Mutations in a nanobody designed against an HPt domain-containing protein

Target, an HPt domain-containing protein from Candidatus Rokubacteria bacterium: MAEQDVDGECPIDLESAREYAGDDEALLCELFAVFLREARGHVTALRDAFRAGRAGDVMDLAHTLKGSLRLLGAPATALLAEQLEIGGRSSQLEGLGPVVEQFDREMARLFQWVETRLTTPAPGKTIAPETA

Starting nanobody, with residues numbered sequentially: QVQLQESGGGLVQAGGSLRLSCAASGSDLIIYIADWDRQAPGKQRELVATIFLSGSTKYADSVKGRFTISRDNAKNTVYLQMNSLKPEDTAVYYCNAFIRDATGSFEDYWGQGTQVTVSS

This is the structural model for those sequences.
């Protein structure tokens, strides 16, 4: 955890993410890695489905992304996914363009943060640098 | 192939209790998140309760203190204990699970729903 814990700047509630992983740091790291591996493709597919008006695909992709985001402790971004899911389920995609744009920005922030977290050793506050 | 099967719905008088079950079929599955949602006639689907792999839970305000979600990992089953039922709890209840399958990928699965009817 090299990121500073400043409210509103970290896109992930790390306390929640650790709790949901049962305080298993190895599992948490694996979940981050799976997120990076899978969610980028889902975001791209969701954007394409939205542009094509394929409401069923928007619903399915948004629901899956919501699950990933909830597990990682990103509830604000998960709420954006939920809005897209609801729109897809009701076949009411009109007006959701701004939500898709905001979702893309928040996912980009999450991907960047998660990539940094996985490539940076996570020393404690009192631990001498071993690689930094 | 993973399938979710809900059971335990039915007709109950106000003040009564029901226990819903959601069983995931398949081998080498890990349920990371399970939800119970409900949809009453003419209303939007509503998230009722969530349980995470760790056992952590969250509830909608409308059911806090009355409903309890739990899980039995050995049986790949999630439960919703519903106590002090009210007529406004009448809905189709859906089980939804975010599952890591044998290939290591996450997939999202839905049950077909079970009807809960609470008479006054």

All structures and changes in binding described here are computed predictions, not measurements.

(1) The mutation F98→L alters a residue in the binder's CDR3 loop that rests against target G67 and S68. The predicted call is greatly weakened binding relative to the parent sequence, here the starting design, which is retained. The variant cannot be placed reliably on the target. Glycine leaves a shallow patch on a helix, which a flat aromatic ring probably covers better than a shorter, branched leucine.

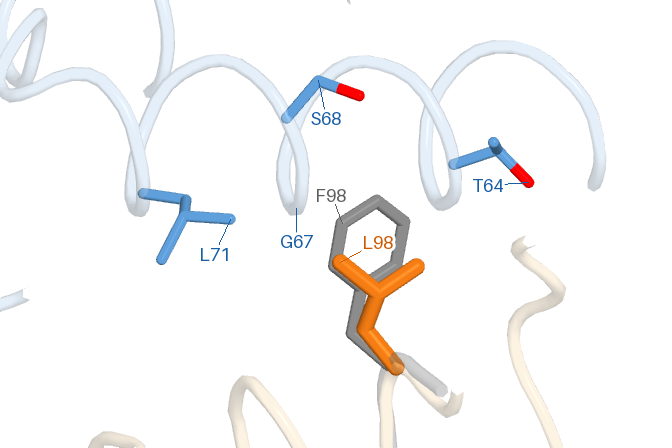
F98→L overlaid on the parent pose, with the old side chain in gray, the new one in orange and target T64, G67, S68 and L71 in blue. These views use one predicted model apiece and draw its polar contacts as dashes; only those that persist from model to model count as bonds in the text.

(2) D101→P + S105→R + D108→S changes three CDR3 residues. D101 has no persistent contact, S105 hydrogen-bonds to target E38, and D108 lies against target H63 and hydrogen-bonds to it. Relative to the parent sequence, the combination is predicted to make a far better binder, and it is carried forward. S108 hydrogen-bonds to the backbone of target H63 and, through its own backbone, to target T64. R105 lies against target E38, while P101 has no lasting partner. Binder F98 now reaches target T64, and binder R100 meets target V34 and moves its salt bridge from target E30 to E38. A small serine may let the loop sit closer and proline may stiffen it, but the contributions are not separated.

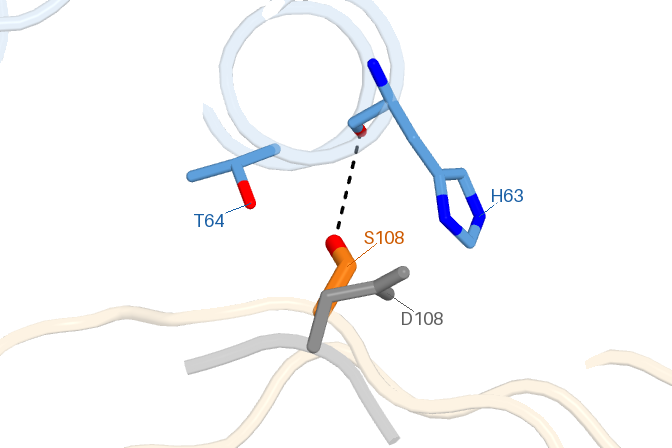
D108→S beside target H63 and T64.

(3) S56→H + S108→V replaces two serines, one in CDR2 that hydrogen-bonds to target E19 and one in CDR3 that bonds to target H63 and T64. The computed consequence is that binding worsens, and the parent sequence stands. H56 keeps the bond to target E19 and adds contact with target Y20. V108 touches the same partners as serine without either hydrogen bond, and the salt bridge from binder R100 to target E38 disappears. These lost polar contacts are a plausible cause.

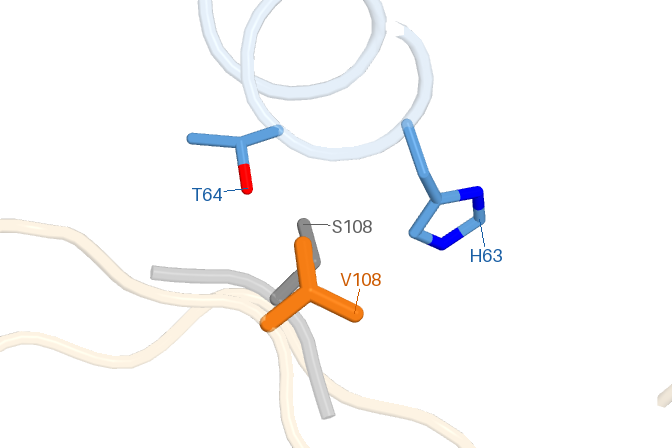
S108→V beside target H63 and T64.

(4) D35→Q + S108→Q puts glutamine at the CDR1 position that forms a salt bridge with target R70, and at the CDR3 position bonded to target H63 and T64. The prediction flags a large affinity loss, and the variant is dropped. No dependable bound arrangement emerges. Neutral Q35 cannot keep the charge pair and Q108 may be too long for its site, so either could be responsible.

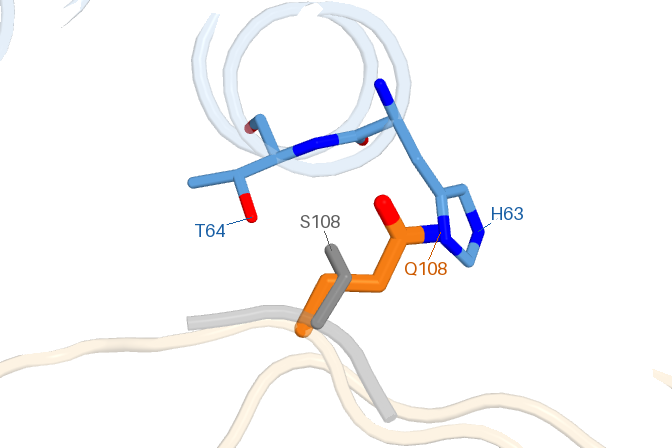
S108→Q overlaid on the parent pose, near target H63 and T64.

(5) I33→P + N96→G affects a CDR1 residue nestled against target G67, R70 and L71 and a CDR3 residue touching target H63. Modelled binding is much weakened relative to the parent sequence, which is kept. The position of the variant on the target is uncertain. Proline may distort the backbone while removing hydrophobic contact, and glycine may loosen the base of CDR3.

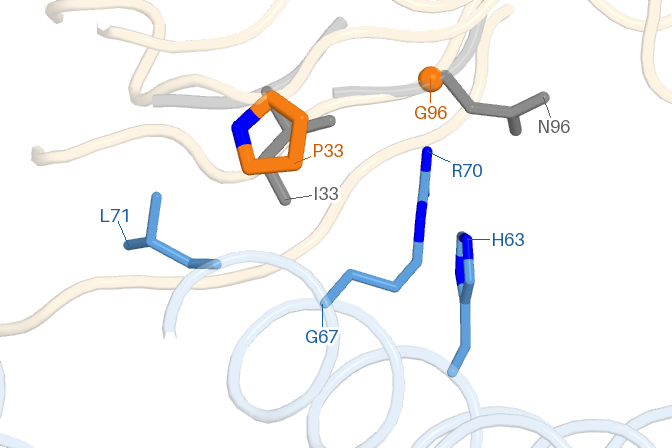
I33→P + N96→G overlaid on the parent pose, with target H63, G67, R70 and L71.

(6) I33→T + D35→T changes two CDR1 residues, the first in contact with target G67, R70 and L71 and the second paired by charge with target R70. Relative to the parent sequence, the pair is expected to make a far poorer binder and is not adopted. The complex is too uncertain to assign contacts. Threonine supplies neither the hydrophobic bulk of isoleucine nor the charge of aspartate, and this patch may need one or both.

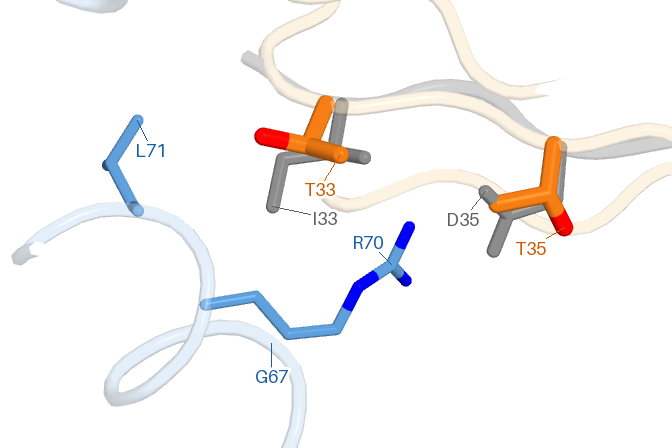
I33→T + D35→T overlaid on the parent pose, with target G67, R70 and L71.

(7) In L53→N + F98→M, the CDR2 leucine only grazes target L27, whereas the CDR3 phenylalanine covers target T64, G67, S68 and L71. The predicted consequence is that binding worsens sharply, leaving the parent sequence in place. No clear binding mode is found. As with leucine in variant 1, loss of the ring could suffice, although N53 may contribute.

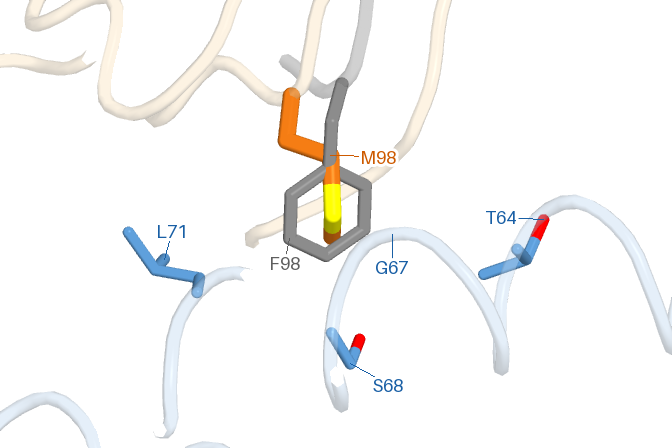
F98→M with target T64, G67, S68 and L71.

(8) R100→L + R105→E + S108→D makes CDR3 more negative. R100 touches target V34 and pairs with target E38, close to the like charge of target R37. R105 also touches target E38, and S108 bonds to target H63 and T64. A large loss of predicted affinity is flagged, and the variant is set aside. L100 merely brushes target E30, and E105 brings a negative charge next to target E38. D108 bonds to target H63 alone, and binder F98 loses target T64. Exchanging attraction for repulsion at the acidic patch probably adds to poorer seating of the loop.

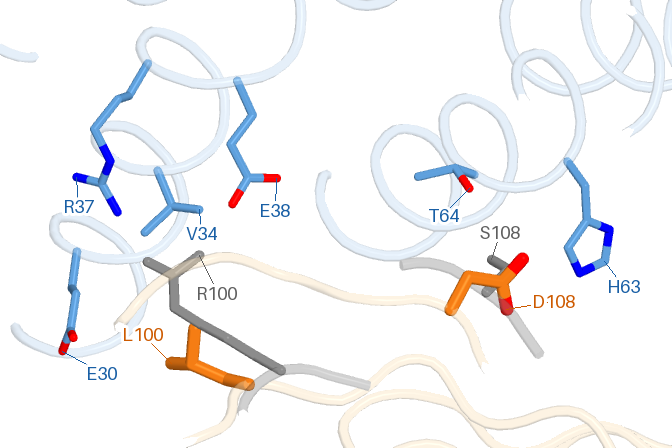
R100→L + S108→D with target E30, V34, R37, E38, H63 and T64.

(9) F52→H + N96→S + F98→G alters the CDR2 ring lying against target Y20, the CDR3 residue touching target H63, and the ring spanning target T64, G67, S68 and L71. The computed call is severely weakened binding, so the parent sequence continues. The variant has no trustworthy placement. Removing the whole F98 side chain is a likely cause and may mask the effects of the other mutations.

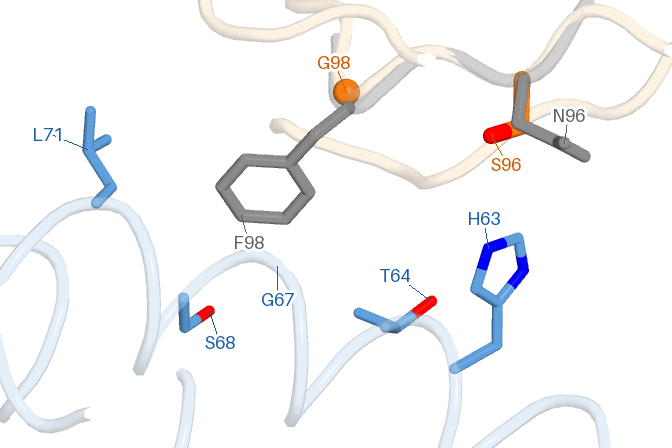
N96→S + F98→G overlaid on the parent pose, with target H63, T64, G67, S68 and L71.

(10) F52→E + Y109→L replaces the CDR2 partner of target Y20 and a CDR3 tyrosine in marginal contact with target H63. Relative to the parent sequence, this is predicted to give a much poorer binder, and neither mutation is kept. The new contacts cannot be assigned. E52 would give up aromatic packing and bring a negative charge near target E19, which may matter more than the change at position 109.

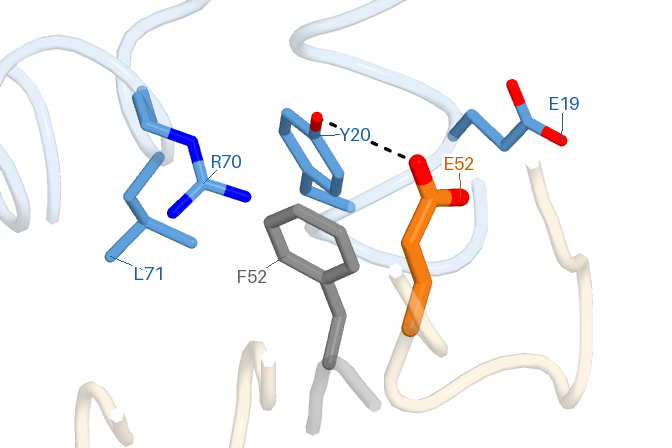
F52→E with target E19, Y20, R70 and L71.

(11) R105→S + S108→D restores two starting CDR3 residues, replacing the arginine against target E38 and the serine bonded to target H63 and T64. The modelled consequence is that binding worsens, and the parent sequence is retained. S105 and D108 recover their hydrogen bonds to target E38 and H63, respectively, but target T64 loses both its bond to position 108 and its contact with binder F98. Since P101 is still present, R105, S108 or both appear to contribute to the gain in variant 2.

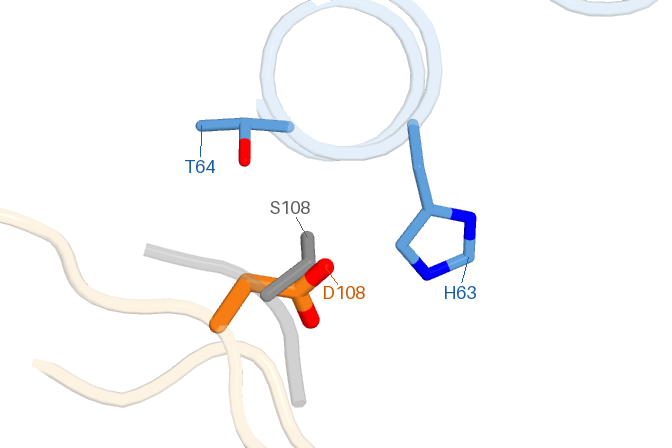
S108→D beside target H63 and T64.

(12) E107→K reverses the charge of a CDR3 residue that only skims target T64. The prediction flags an affinity gain, and this variant becomes the parent sequence. K107 makes the same marginal contact, so direct contacts do not explain the result. A more positive loop may suit the acidic target at longer range.

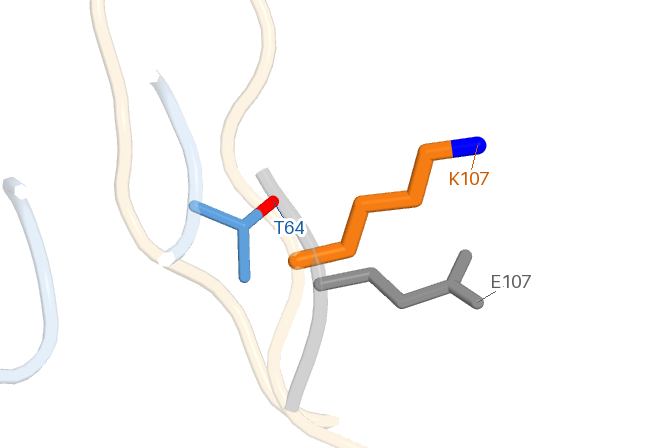
E107→K beside target T64.

(13) S54→W + F98→I + S108→T spans CDR2 and CDR3. S54 hydrogen-bonds to the backbone of target E19 and Y20, F98 covers target T64, G67, S68 and L71, and S108 bonds to target H63 and T64. Predicted binding is greatly weakened relative to the parent sequence, which stays. No reliable complex is obtained. Tryptophan may crowd a close backbone approach, but the simultaneous loss of the F98 ring prevents attribution.

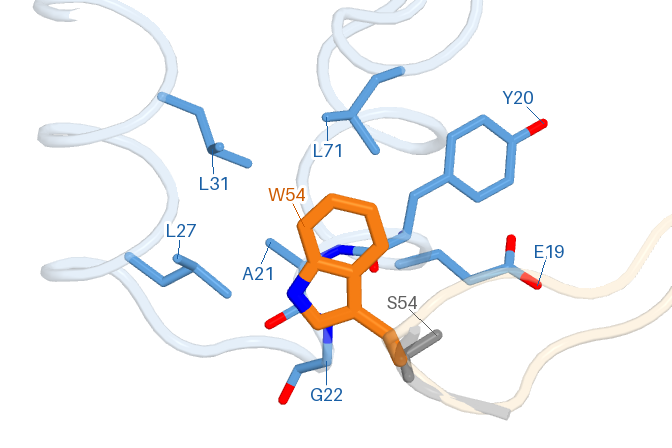
S54→W overlaid on the parent pose, with target E19, Y20, A21, G22, L27, L31 and L71.

(14) F98→I alone replaces the ring over target T64, G67, S68 and L71. Relative to the parent sequence, it is computed to make a far poorer binder and is discarded. I98 touches target H63, T64 and G67 but no longer reaches S68 or L71. Binder S108 and W110 each lose a hydrogen bond to target H63, and binder S56 loses packing with target E19, although binder L53 settles against target L27. Isoleucine apparently cannot span the patch, and the disturbance seems to spread across the interface.

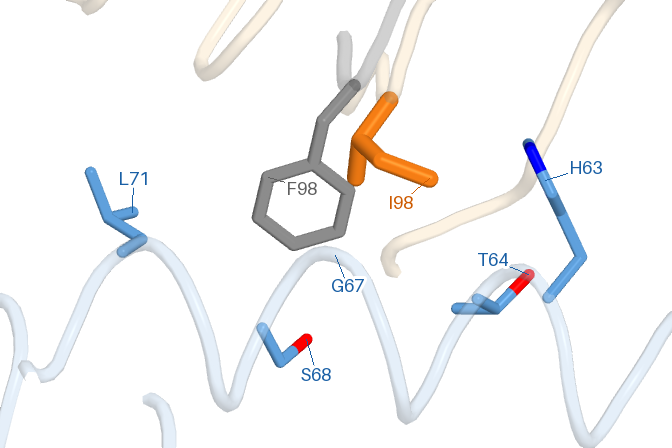
F98→I with target H63, T64, G67, S68 and L71.

(15) R100→L + K107→D replaces the CDR3 arginine engaging target V34 and E38 and the lysine grazing target T64. The expected consequence is that binding worsens greatly, and the parent sequence is unchanged. D107 gains a hydrogen bond to target T64, but L100 lacks the salt bridge and scarcely reaches target V34 and R37. Binder R105 leaves target E38, binder F98 shifts from target S68 and L71 toward H63, and binder F106 picks up target S68. As in variant 8, a more negative loop lacking R100 appears to fit poorly.

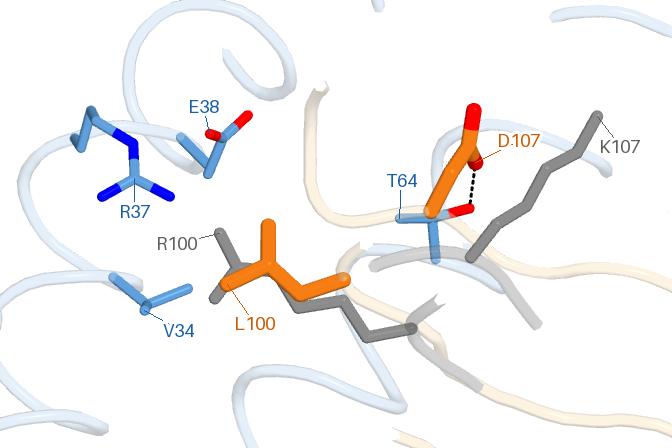
R100→L + K107→D with target V34, R37, E38 and T64.

(16) L53→I + N96→S changes a CDR2 residue in faint contact with target L27 and a CDR3 residue hydrogen-bonded to target H63. A gain in predicted affinity is flagged, and both mutations are carried forward. S96 keeps the hydrogen bond, I53 lightly touches target Y20, and binder S54 gains a backbone-to-backbone bond with that tyrosine. A small adjustment of CDR2 may be the reason, although neither mutation is tested alone.

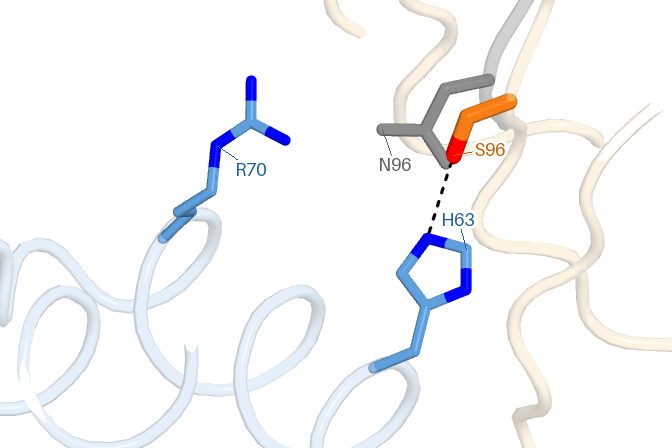
N96→S with target H63 and R70.

The best design overall is variant 16, which carries L53→I + N96→S + D101→P + S105→R + E107→K + D108→S. It is predicted to bind far better than the starting design, and its interface is modelled with confidence.

Final sequence: QVQLQESGGGLVQAGGSLRLSCAASGSDLIIYIADWDRQAPGKQRELVATIFISGSTKYADSVKGRFTISRDNAKNTVYLQMNSLKPEDTAVYYCSAFIRPATGRFKSYWGQGTQVTVSS

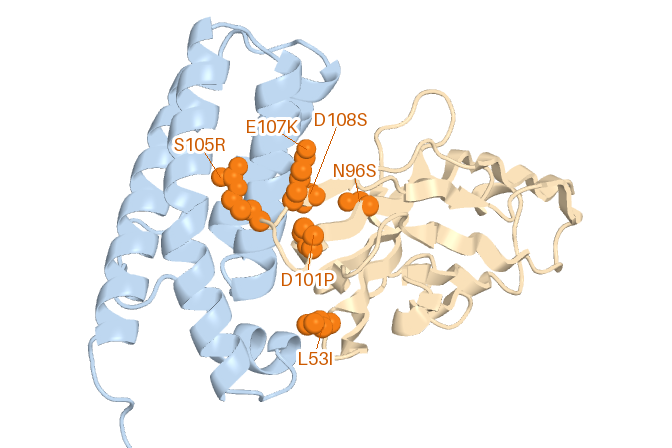
The whole final complex, with the target in pale blue, the binder in pale orange and side chains that differ from the start as orange spheres.

The predictions favor a hydrophobic center on the binder: F98 across target T64, G67, S68 and L71, I33 against target G67, R70 and L71, and aromatic Y32 and F106 around target L31. Polar contacts surround it. Binder D35 and T50 hold target R70, small serines at 96 and 108 join framework W110 at target H63, and binder F52, S54, S56 and K58 engage target E19 and Y20. Positive charge in CDR3 is also favored, with R100 and R105 facing the helix bearing target E30 and E38, and K107 at the periphery.

The clearest change to avoid is an aliphatic replacement of F98. On the less direct evidence of combined mutations, the predictions also disfavor a more acidic CDR3, side chains larger than serine at 108, and loss of binder I33, D35, F52 or R100.